# Tuning a minibinder against GlpR

The binder covers a patch of the GlpR protein where helices flank a beta strand and the loop that follows it. This surface mixes nonpolar side chains with charged arginines and glutamates.

Target sequence: MSDERRRRIVAELQANPTVRISELARLFGVTTETVRRDVDSLSDEGLVSRTYGGAAATTLSREPSLDERHGLLVAERQRIARAAVDFVEDGQVLMIDSGATTAHFVRRLAVERRRLTVITNGTGLAAALAANDSFRVLLCPGDYNASESGTYGPEVGAFLERYRADQAFIGAGGMTLEGPNDVSAELCWVKRAMIERASETTLLVDHGKFGRFGLLRPSA

The starting design is a 63-residue minibinder that meets the target with a helix, three strands and nearby loops.

Starting sequence: MDVDEFEKALEVVIEYIKRDLGLKNFFIIRLRKDEERDVWVVNIFYYEDGVLKERKLEIKIPN

In silico complex, binder last:
Amino acid sequence: MSDERRRRIVAELQANPTVRISELARLFGVTTETVRRDVDSLSDEGLVSRTYGGAAATTLSREPSLDERHGLLVAERQRIARAAVDFVEDGQVLMIDSGATTAHFVRRLAVERRRLTVITNGTGLAAALAANDSFRVLLCPGDYNASESGTYGPEVGAFLERYRADQAFIGAGGMTLEGPNDVSAELCWVKRAMIERASETTLLVDHGKFGRFGLLRPSA
Amino acid sequence: MDVDEFEKALEVVIEYIKRDLGLKNFFIIRLRKDEERDVWVVNIFYYEDGVLKERKLEIKIPN
């Protein structure tokens, strides 16, 4: 119900990157309190931000999120995540790499599945999965990368070698190579390790990342 | 699973979706090899007339 109004708020910010709460309330014919609740929800999801100047000024600005880089609205992202959850059975062992797309996936897993064992390099993913007390969550050791919200480096691969998974779920981060950089290589090595250790792999990626690229190859 | 085989399959699948199906806005949410039938099972979401839709594909990828 409120998803449609929230979509309209995001769309309005595309046309006007800074919009006051009072303006949105007039536009949609609702109270300012209703708009504030919608904005707070959108802000919690990283789709907008509140500008606060120390006084009670309420100015909205739209900040890009990882989901906007994929061109998705919240409802569409959740629908995709739910469809991916349909491929998971209770009691499975999963490997899930860190990423914004996989973050929405794990939040649905925590609601809809039981007794999973999840091995992940995503610190935020581990925290979200812990909401389900039937899950066993294994967090890969390694160098922490704050911008990717996960652990990376050779220790991740060594840790993953100790396990076999029913499925791996990997996101798009690091798969678009716009030139060499160390972050892209680290992300790709984790994805390659998870693919190797899993019986099946699911790719949760946006079409915009599918240019002429592949996983970074060691044998080239 | 063989990583090089997975990567090759992904490249072929992306090209098939873009070229043969003519889809520009899509998401792959499953890429699985069915060993018995020697096909890749692919589940995608895509936009048609502004609406997000689902589709299952089965693609044979030559070795």

Every structure and outcome here is computed by a model, and nothing is measured in a lab. Each variant is built on the running best, initially the starting design, and compared with it. Mutations are always in the binder, and every residue numbered above 63 belongs to the target.

## Around the edges of the patch

The binder's K18 grazes the target's F210, L31 grazes T201 and T202, and K56 has no lasting contact. What follows from K18E, L31F and K56E?

Prediction: Affinity is about unchanged, and the starting design stays. E18 hydrogen bonds to H207, while F31 remains as loosely engaged as the leucine. These positions seem peripheral in this pose.

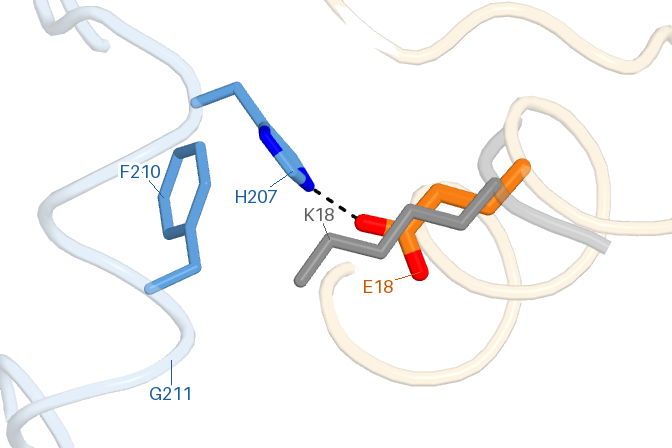
K18E beside the target's H207, F210 and G211, with the old side chain gray, the new one orange and target residues blue. Only one of the repeated predictions is pictured each time, with dashes for its possible hydrogen bonds; the discussion ignores those that don't recur across predictions.

The binder's F6 rests on the target's I195 and T201, and R32 forms a salt bridge with E200. L52 lies against E76 and I80, its backbone hydrogen bonded to R79. How do F6L, R32Y and L52V fare?

Prediction: The variant is expected to be a far weaker binder and is dropped. It cannot be placed reliably on the target. Shrinking two nonpolar side chains while removing a charge may cost too much contact.

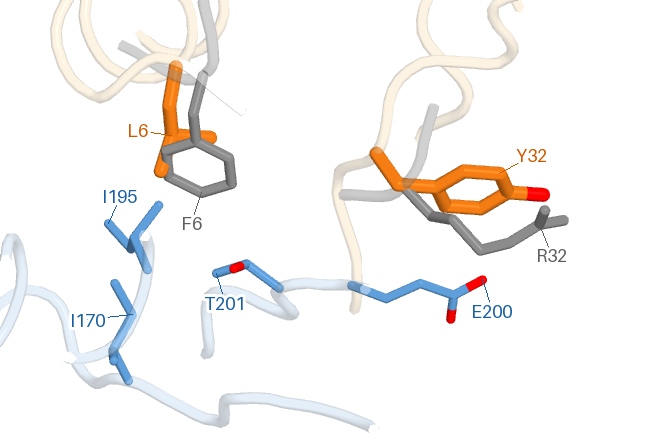
F6L and R32Y with the target's I195, E200 and T201.

On the binder's second strand, N43 touches the target's F87, and F45 covers R79, I80 and A83. What do N43V and F45L do?

Prediction: The pair is harmful, and the binding pose becomes uncertain. Leucine may cover the target helix less well than a flat ring, though N43V could also be responsible.

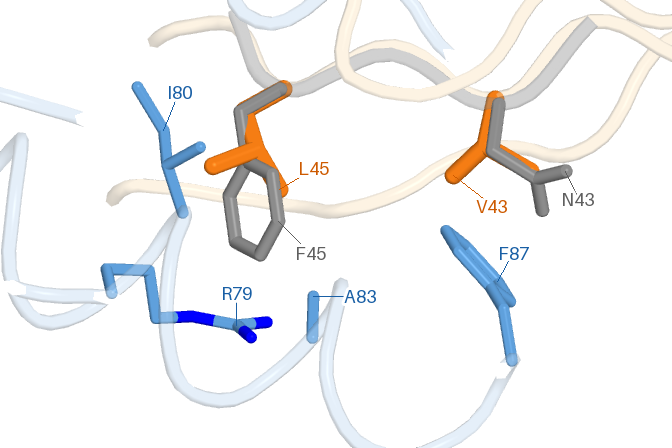
F45L and N43V with the target's R79, I80, A83 and F87.

The binder's F26 leans on the target's H207 and F210 and shares a backbone hydrogen bond with H207. What if F26Y is combined with F6N, at the contact with I195 and T201?

Prediction: This variant binds worse in the model, with no dependable pose. A small polar asparagine plausibly suits nonpolar I195 poorly, but its effect cannot be separated from the tyrosine's.

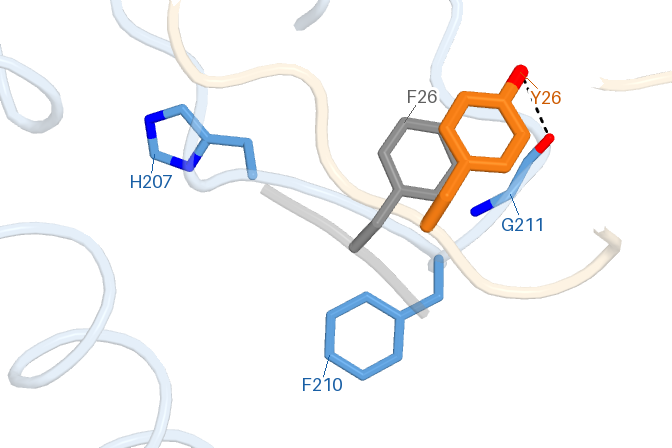
F26Y with the target's H207, F210 and G211.

The binder's E5 has no stable partner, N25 brushes the target's H207, and F27 meets L72, I80 and D206. Do E5K, N25E and F27V make a difference?

Prediction: The variant comes out roughly level and is not kept. V27 holds I80 and D206 but loses L72, while E25 settles against H207. A large ring appears unnecessary at position 27.

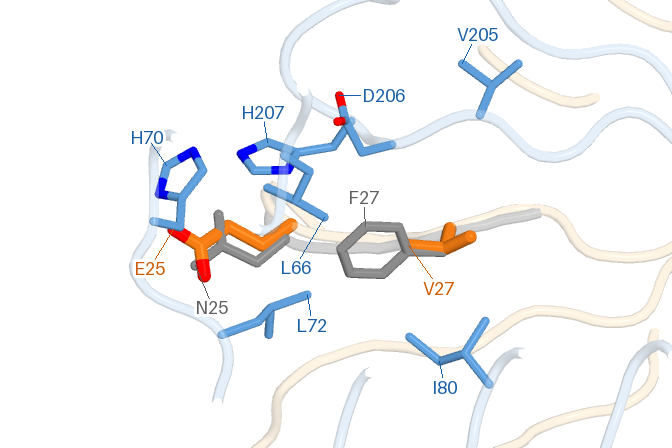
F27V and N25E with the target's L72, I80, D206 and H207.

## Between the target's helix and strand

The binder's Y47 hydrogen bonds to the target's E76, L52 contacts E76, R79 and I80, and R32 pairs with E200. Where do R32I, Y47I and L52Q lead?

Prediction: Computed affinity decreases, and no clear pose emerges. Isoleucine can supply neither the hydrogen bond nor the salt bridge, and glutamine is more polar than leucine; any of these might contribute.

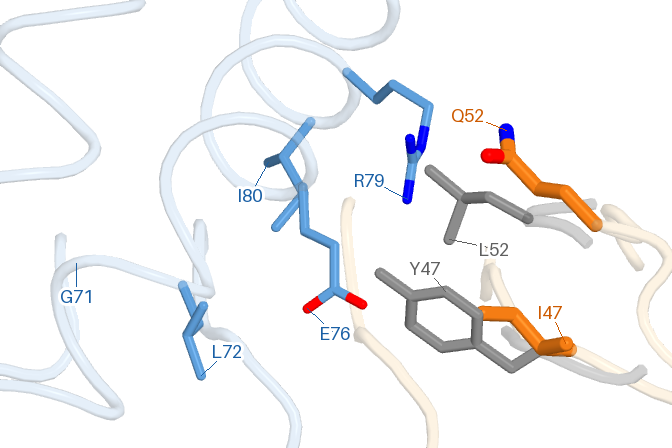
L52Q and Y47I with the target's E76, R79 and I80.

The binder's E11 makes no lasting contact, I28 sits on the target's F210, and L52 lies along E76, R79 and I80. What happens with E11Y, I28V and L52F?

Prediction: The variant is expected to be a far stronger binder, and it becomes the running best with all three mutations. The binder shifts: V28 now meets I80, F87 and L204, F52 rests on A83, and M1 gains S199, E200 and T201. Y11 has no steady partner, and a few contacts vanish, including F27 with L72. The new seating may fit the nonpolar surface between helix and strand better, but no single mutation can take the credit.

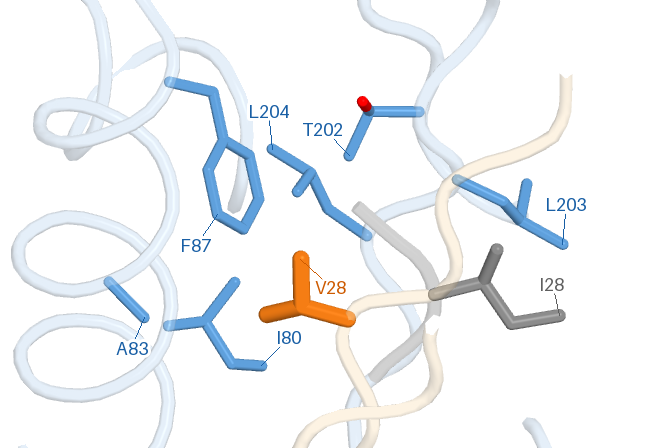
I28V with the target's I80, F87 and L204, the old binder laid onto the new pose.

In this pose, the binder's F26 lies among the target's L73, E76, I80 and D206. R30 touches F87 and T202 and forms a salt bridge with E200. How do F26E and R30N compare?

Prediction: The variant comes out ahead, and both mutations join the running best. E26 lies against R77, I80 and D206, while N30 keeps F87 and hydrogen bonds to E200 and T202. V28 trades F87 for A84. Glutamate may suit the nearby positive R77, although no salt bridge appears, and the compact asparagine may fit the strand's polar side chains.

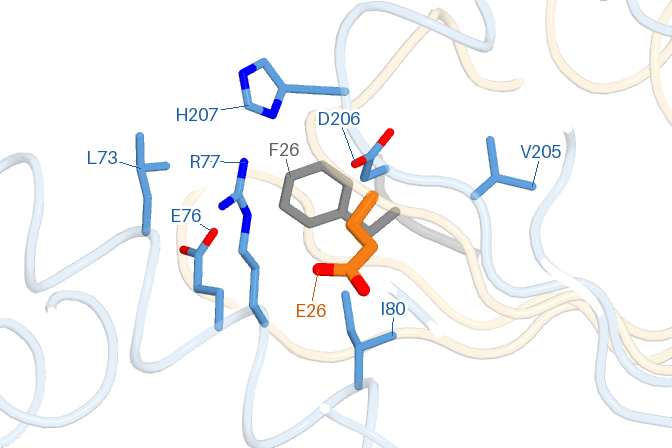
F26E with the target's L73, E76, R77, I80 and D206.

## The paired strands and the adjoining loop

The binder's first strand now pairs with the target's strand. F27 shares a backbone hydrogen bond with V205 and touches F210, while R32 rests against E200. What is the effect of F27A and R32K?

Prediction: The mutations are harmless but bring no clear gain, so neither is kept. These contacts all persist, and the binder's E7 gains a salt bridge with R217. Position 27 probably contributes mostly through its backbone here.

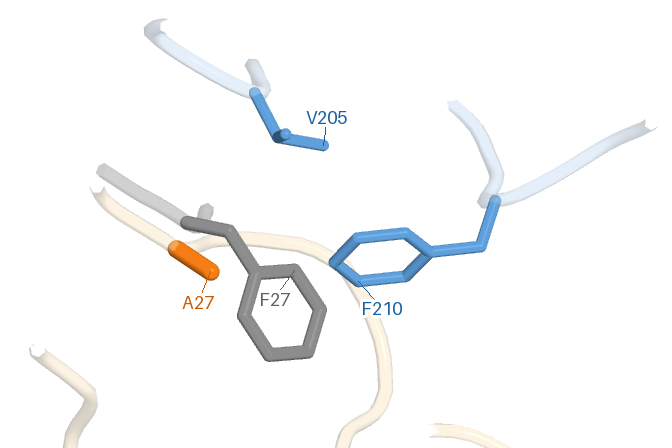
F27A with the target's V205 and F210.

At opposite ends of that pairing, the binder's N25 and L31 make backbone hydrogen bonds with the target's H207 and T201, respectively. N25 also touches L73. What about N25I with L31N?

Prediction: The variant falls behind. Both backbone bonds survive, and N31 adds a hydrogen bond to T201's backbone. However, I25 leans on H207 instead of L73, and E26 loses R77. Those losses may matter, though the contacts offer no clear explanation.

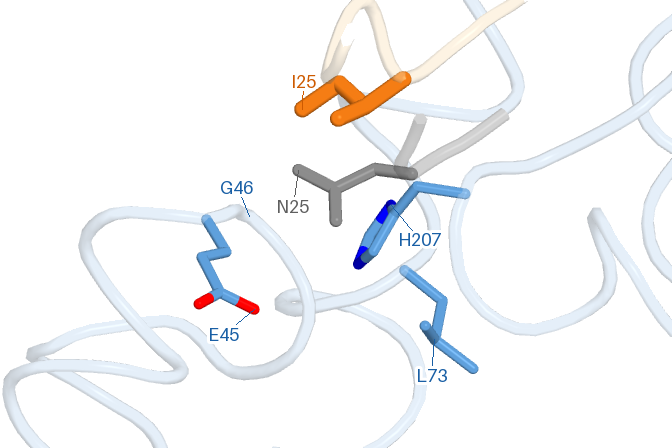
N25I with the target's L73 and H207.

The binder's Y11 skims the target's L216, L23 rests on F210, and E26 meets R77, I80 and D206. How does the design respond to Y11E, L23I and E26F?

Prediction: Modelled affinity decreases sharply. The binder shifts, F26 moves to H207, and neither E11 nor I23 holds a contact. I17 also leaves F210, and M1 leaves S199 and T201. The two loop mutations may unsettle the alignment of the neighboring strand.

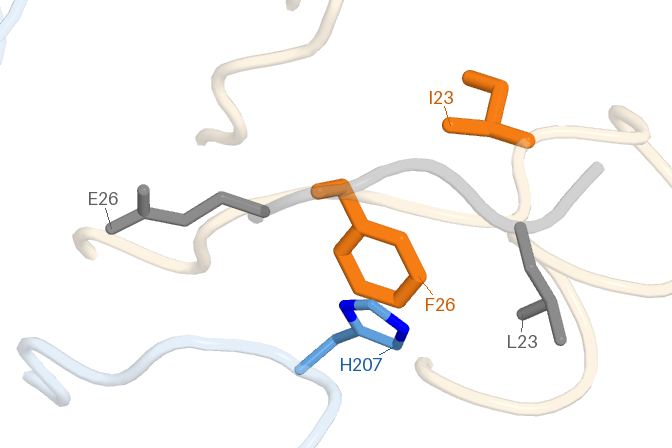
E26F and L23I with the target's H207, the old binder superposed on the new pose.

The binder's V28 nestles among the target's I80, A84 and L204, and F52 covers R79, I80 and A83. What comes of V28I and F52I?

Prediction: Expected binding hardly moves, and the running best stands. I28 adds A83 and F87 to its neighbors, whereas I52 only grazes A83. E26 trades R77 for a salt bridge with R79, close to the negative E76. Gains and losses may cancel.

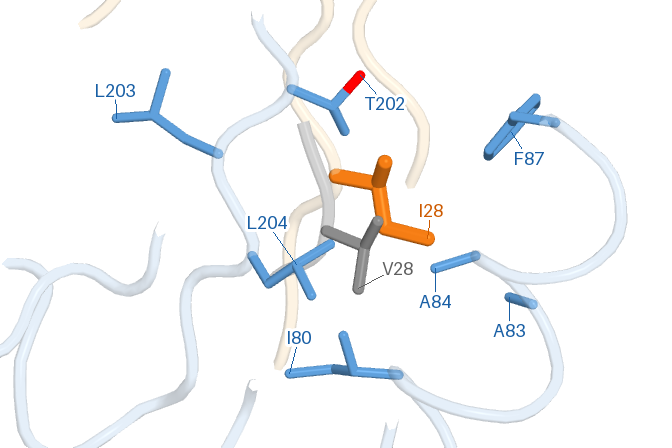
V28I with the target's I80, A83, A84, F87 and L204.

Suppose V28I comes with K8R and E26F instead. The binder's K8 has no steady contact, V28 meets the target's I80, A84 and L204, and E26 meets R77, I80 and D206. What then?

Prediction: The variant is predicted to bind far worse. The pose changes, putting F26 on F210 and I28 on L203, with its backbone bonded to V205; R8 stays unengaged. Both variants that restore F26 move and suffer badly, which suggests that glutamate helps hold the alignment. Context probably matters too, since F26 was present when this seating first appeared.

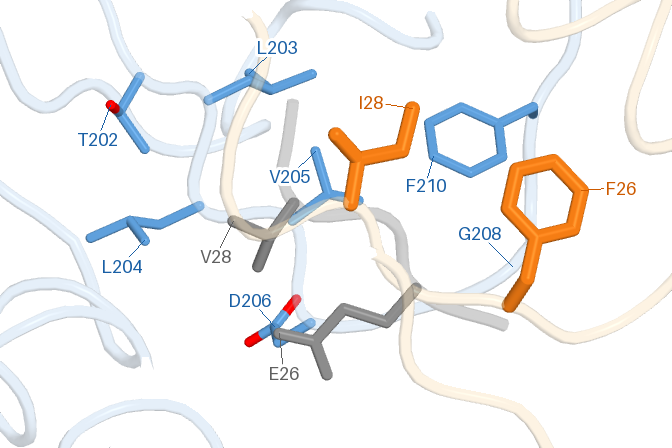
V28I and E26F with the target's L203, V205 and F210.

The binder's Y11 lightly touches the target's L216, while N25 contacts L73 and the backbone of H207. Do Y11E and N25D change anything?

Prediction: Computed affinity stays much the same, and neither mutation is adopted. E11 has no stable contact, and D25 loses L73 but retains the backbone bond. The tyrosine at position 11 and the L73 contact both look dispensable.

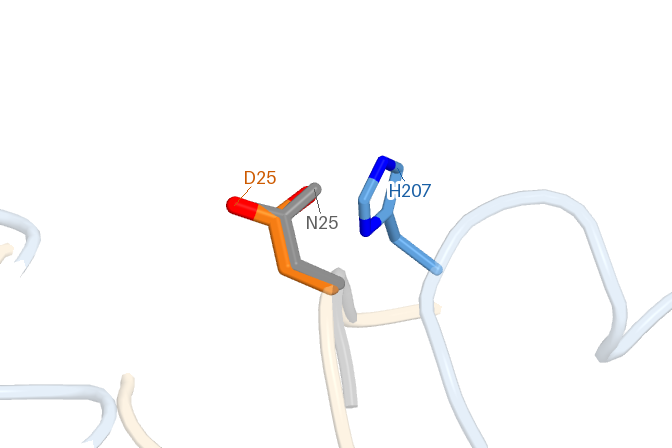
N25D with the target's H207, the old binder overlaid on the new pose.

## The two faces of the sheet

On one side of the sheet, the binder's I17 touches the target's F210; on the other, F45 lies on A83 and F87. How do I17T and F45Y turn out?

Prediction: The pair is about neutral and is left out. T17 lets go of F210, while Y45 keeps both partners. There seems to be room for the hydroxyl, and L23 and F27 may cover F210 well enough.

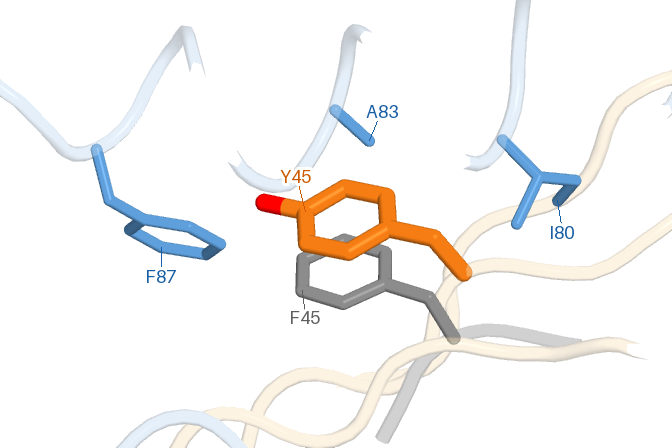
F45Y with the target's I80, A83 and F87.

The binder's E26 sits by the target's R77, I80 and D206, I29 bonds backbone to backbone with L203, and R32 touches E200. What do E26D, I29W and R32Y bring?

Prediction: A weaker binder is expected. D26 forms a salt bridge with R77 and hydrogen bonds to H207, but leaves I80 and sits close to the negative D206. W29 keeps its backbone bond and adds V205 and F210, while Y32 stays on E200. Charge repulsion or tryptophan's bulk might outweigh the added contacts.

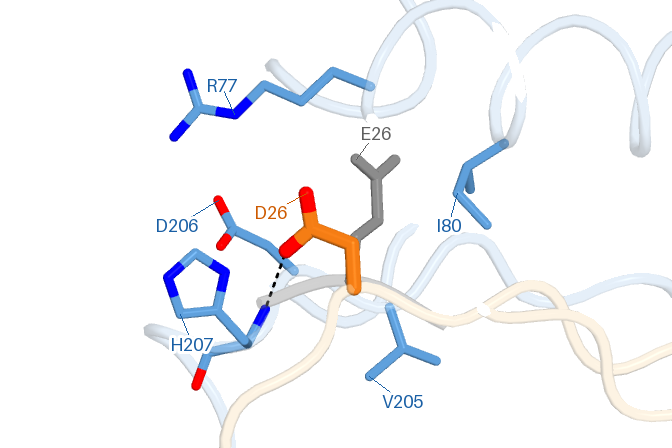
E26D with the target's R77, I80, D206 and H207.

The binder's I29 and L31 pair through their backbones with the target's L203 and T201, and Y46 just reaches I80. What is the result of I29K, L31D and Y46F?

Prediction: The variant comes out far behind, without a trustworthy pose. Charges at positions 29 and 31 may be costly to bury, and aspartate is a poor strand former, so the pairing could be disrupted. A role for Y46F cannot be excluded.

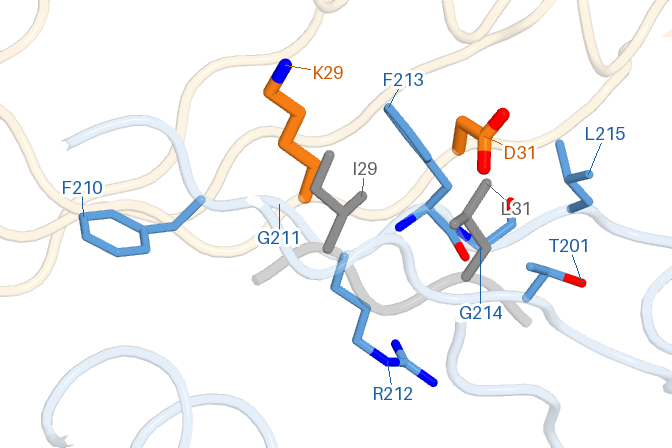
I29K and L31D with the target's T201, F210, F213 and L215.

## The whole interface

The best design overall carries E11Y, F26E, I28V, R30N and L52F. It is predicted to bind far better than the start, with a confidently modelled interface.

Final sequence: MDVDEFEKALYVVIEYIKRDLGLKNEFVINLRKDEERDVWVVNIFYYEDGVFKERKLEIKIPN

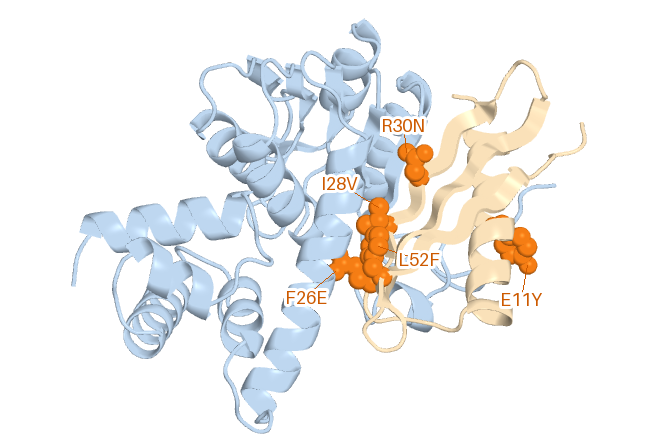
The final complex, with the target pale blue, the binder pale orange and side chains that differ from the start as orange spheres.

The predictions favor a binder that extends the target's sheet, with binder positions 25, 27, 29 and 31 bonded through the backbone to H207, V205, L203 and T201. Position 27 tolerates a small side chain, while 29 and 31 fare best as isoleucine and leucine. Valine or isoleucine at 28 fills the nonpolar space by the target's I80, A84 and L204. Glutamate is favored at 26, beside R77, together with asparagine at 30, which hydrogen bonds to E200 and T202.

Around that strand, the favored design lays aromatic residues 45, 47 and 52 on the target helix running through I80. At the other edge, the binder's M1 makes backbone hydrogen bonds, V3 and F6 cover I195, and E7 pairs with R192.

Because mutations come in groups, the cautions are inferences. The predictions argue against shrinking F6, replacing the rings at 45 or 47 with aliphatic side chains, swapping E26 for phenylalanine or aspartate, and putting polar or charged residues at 29 and 31.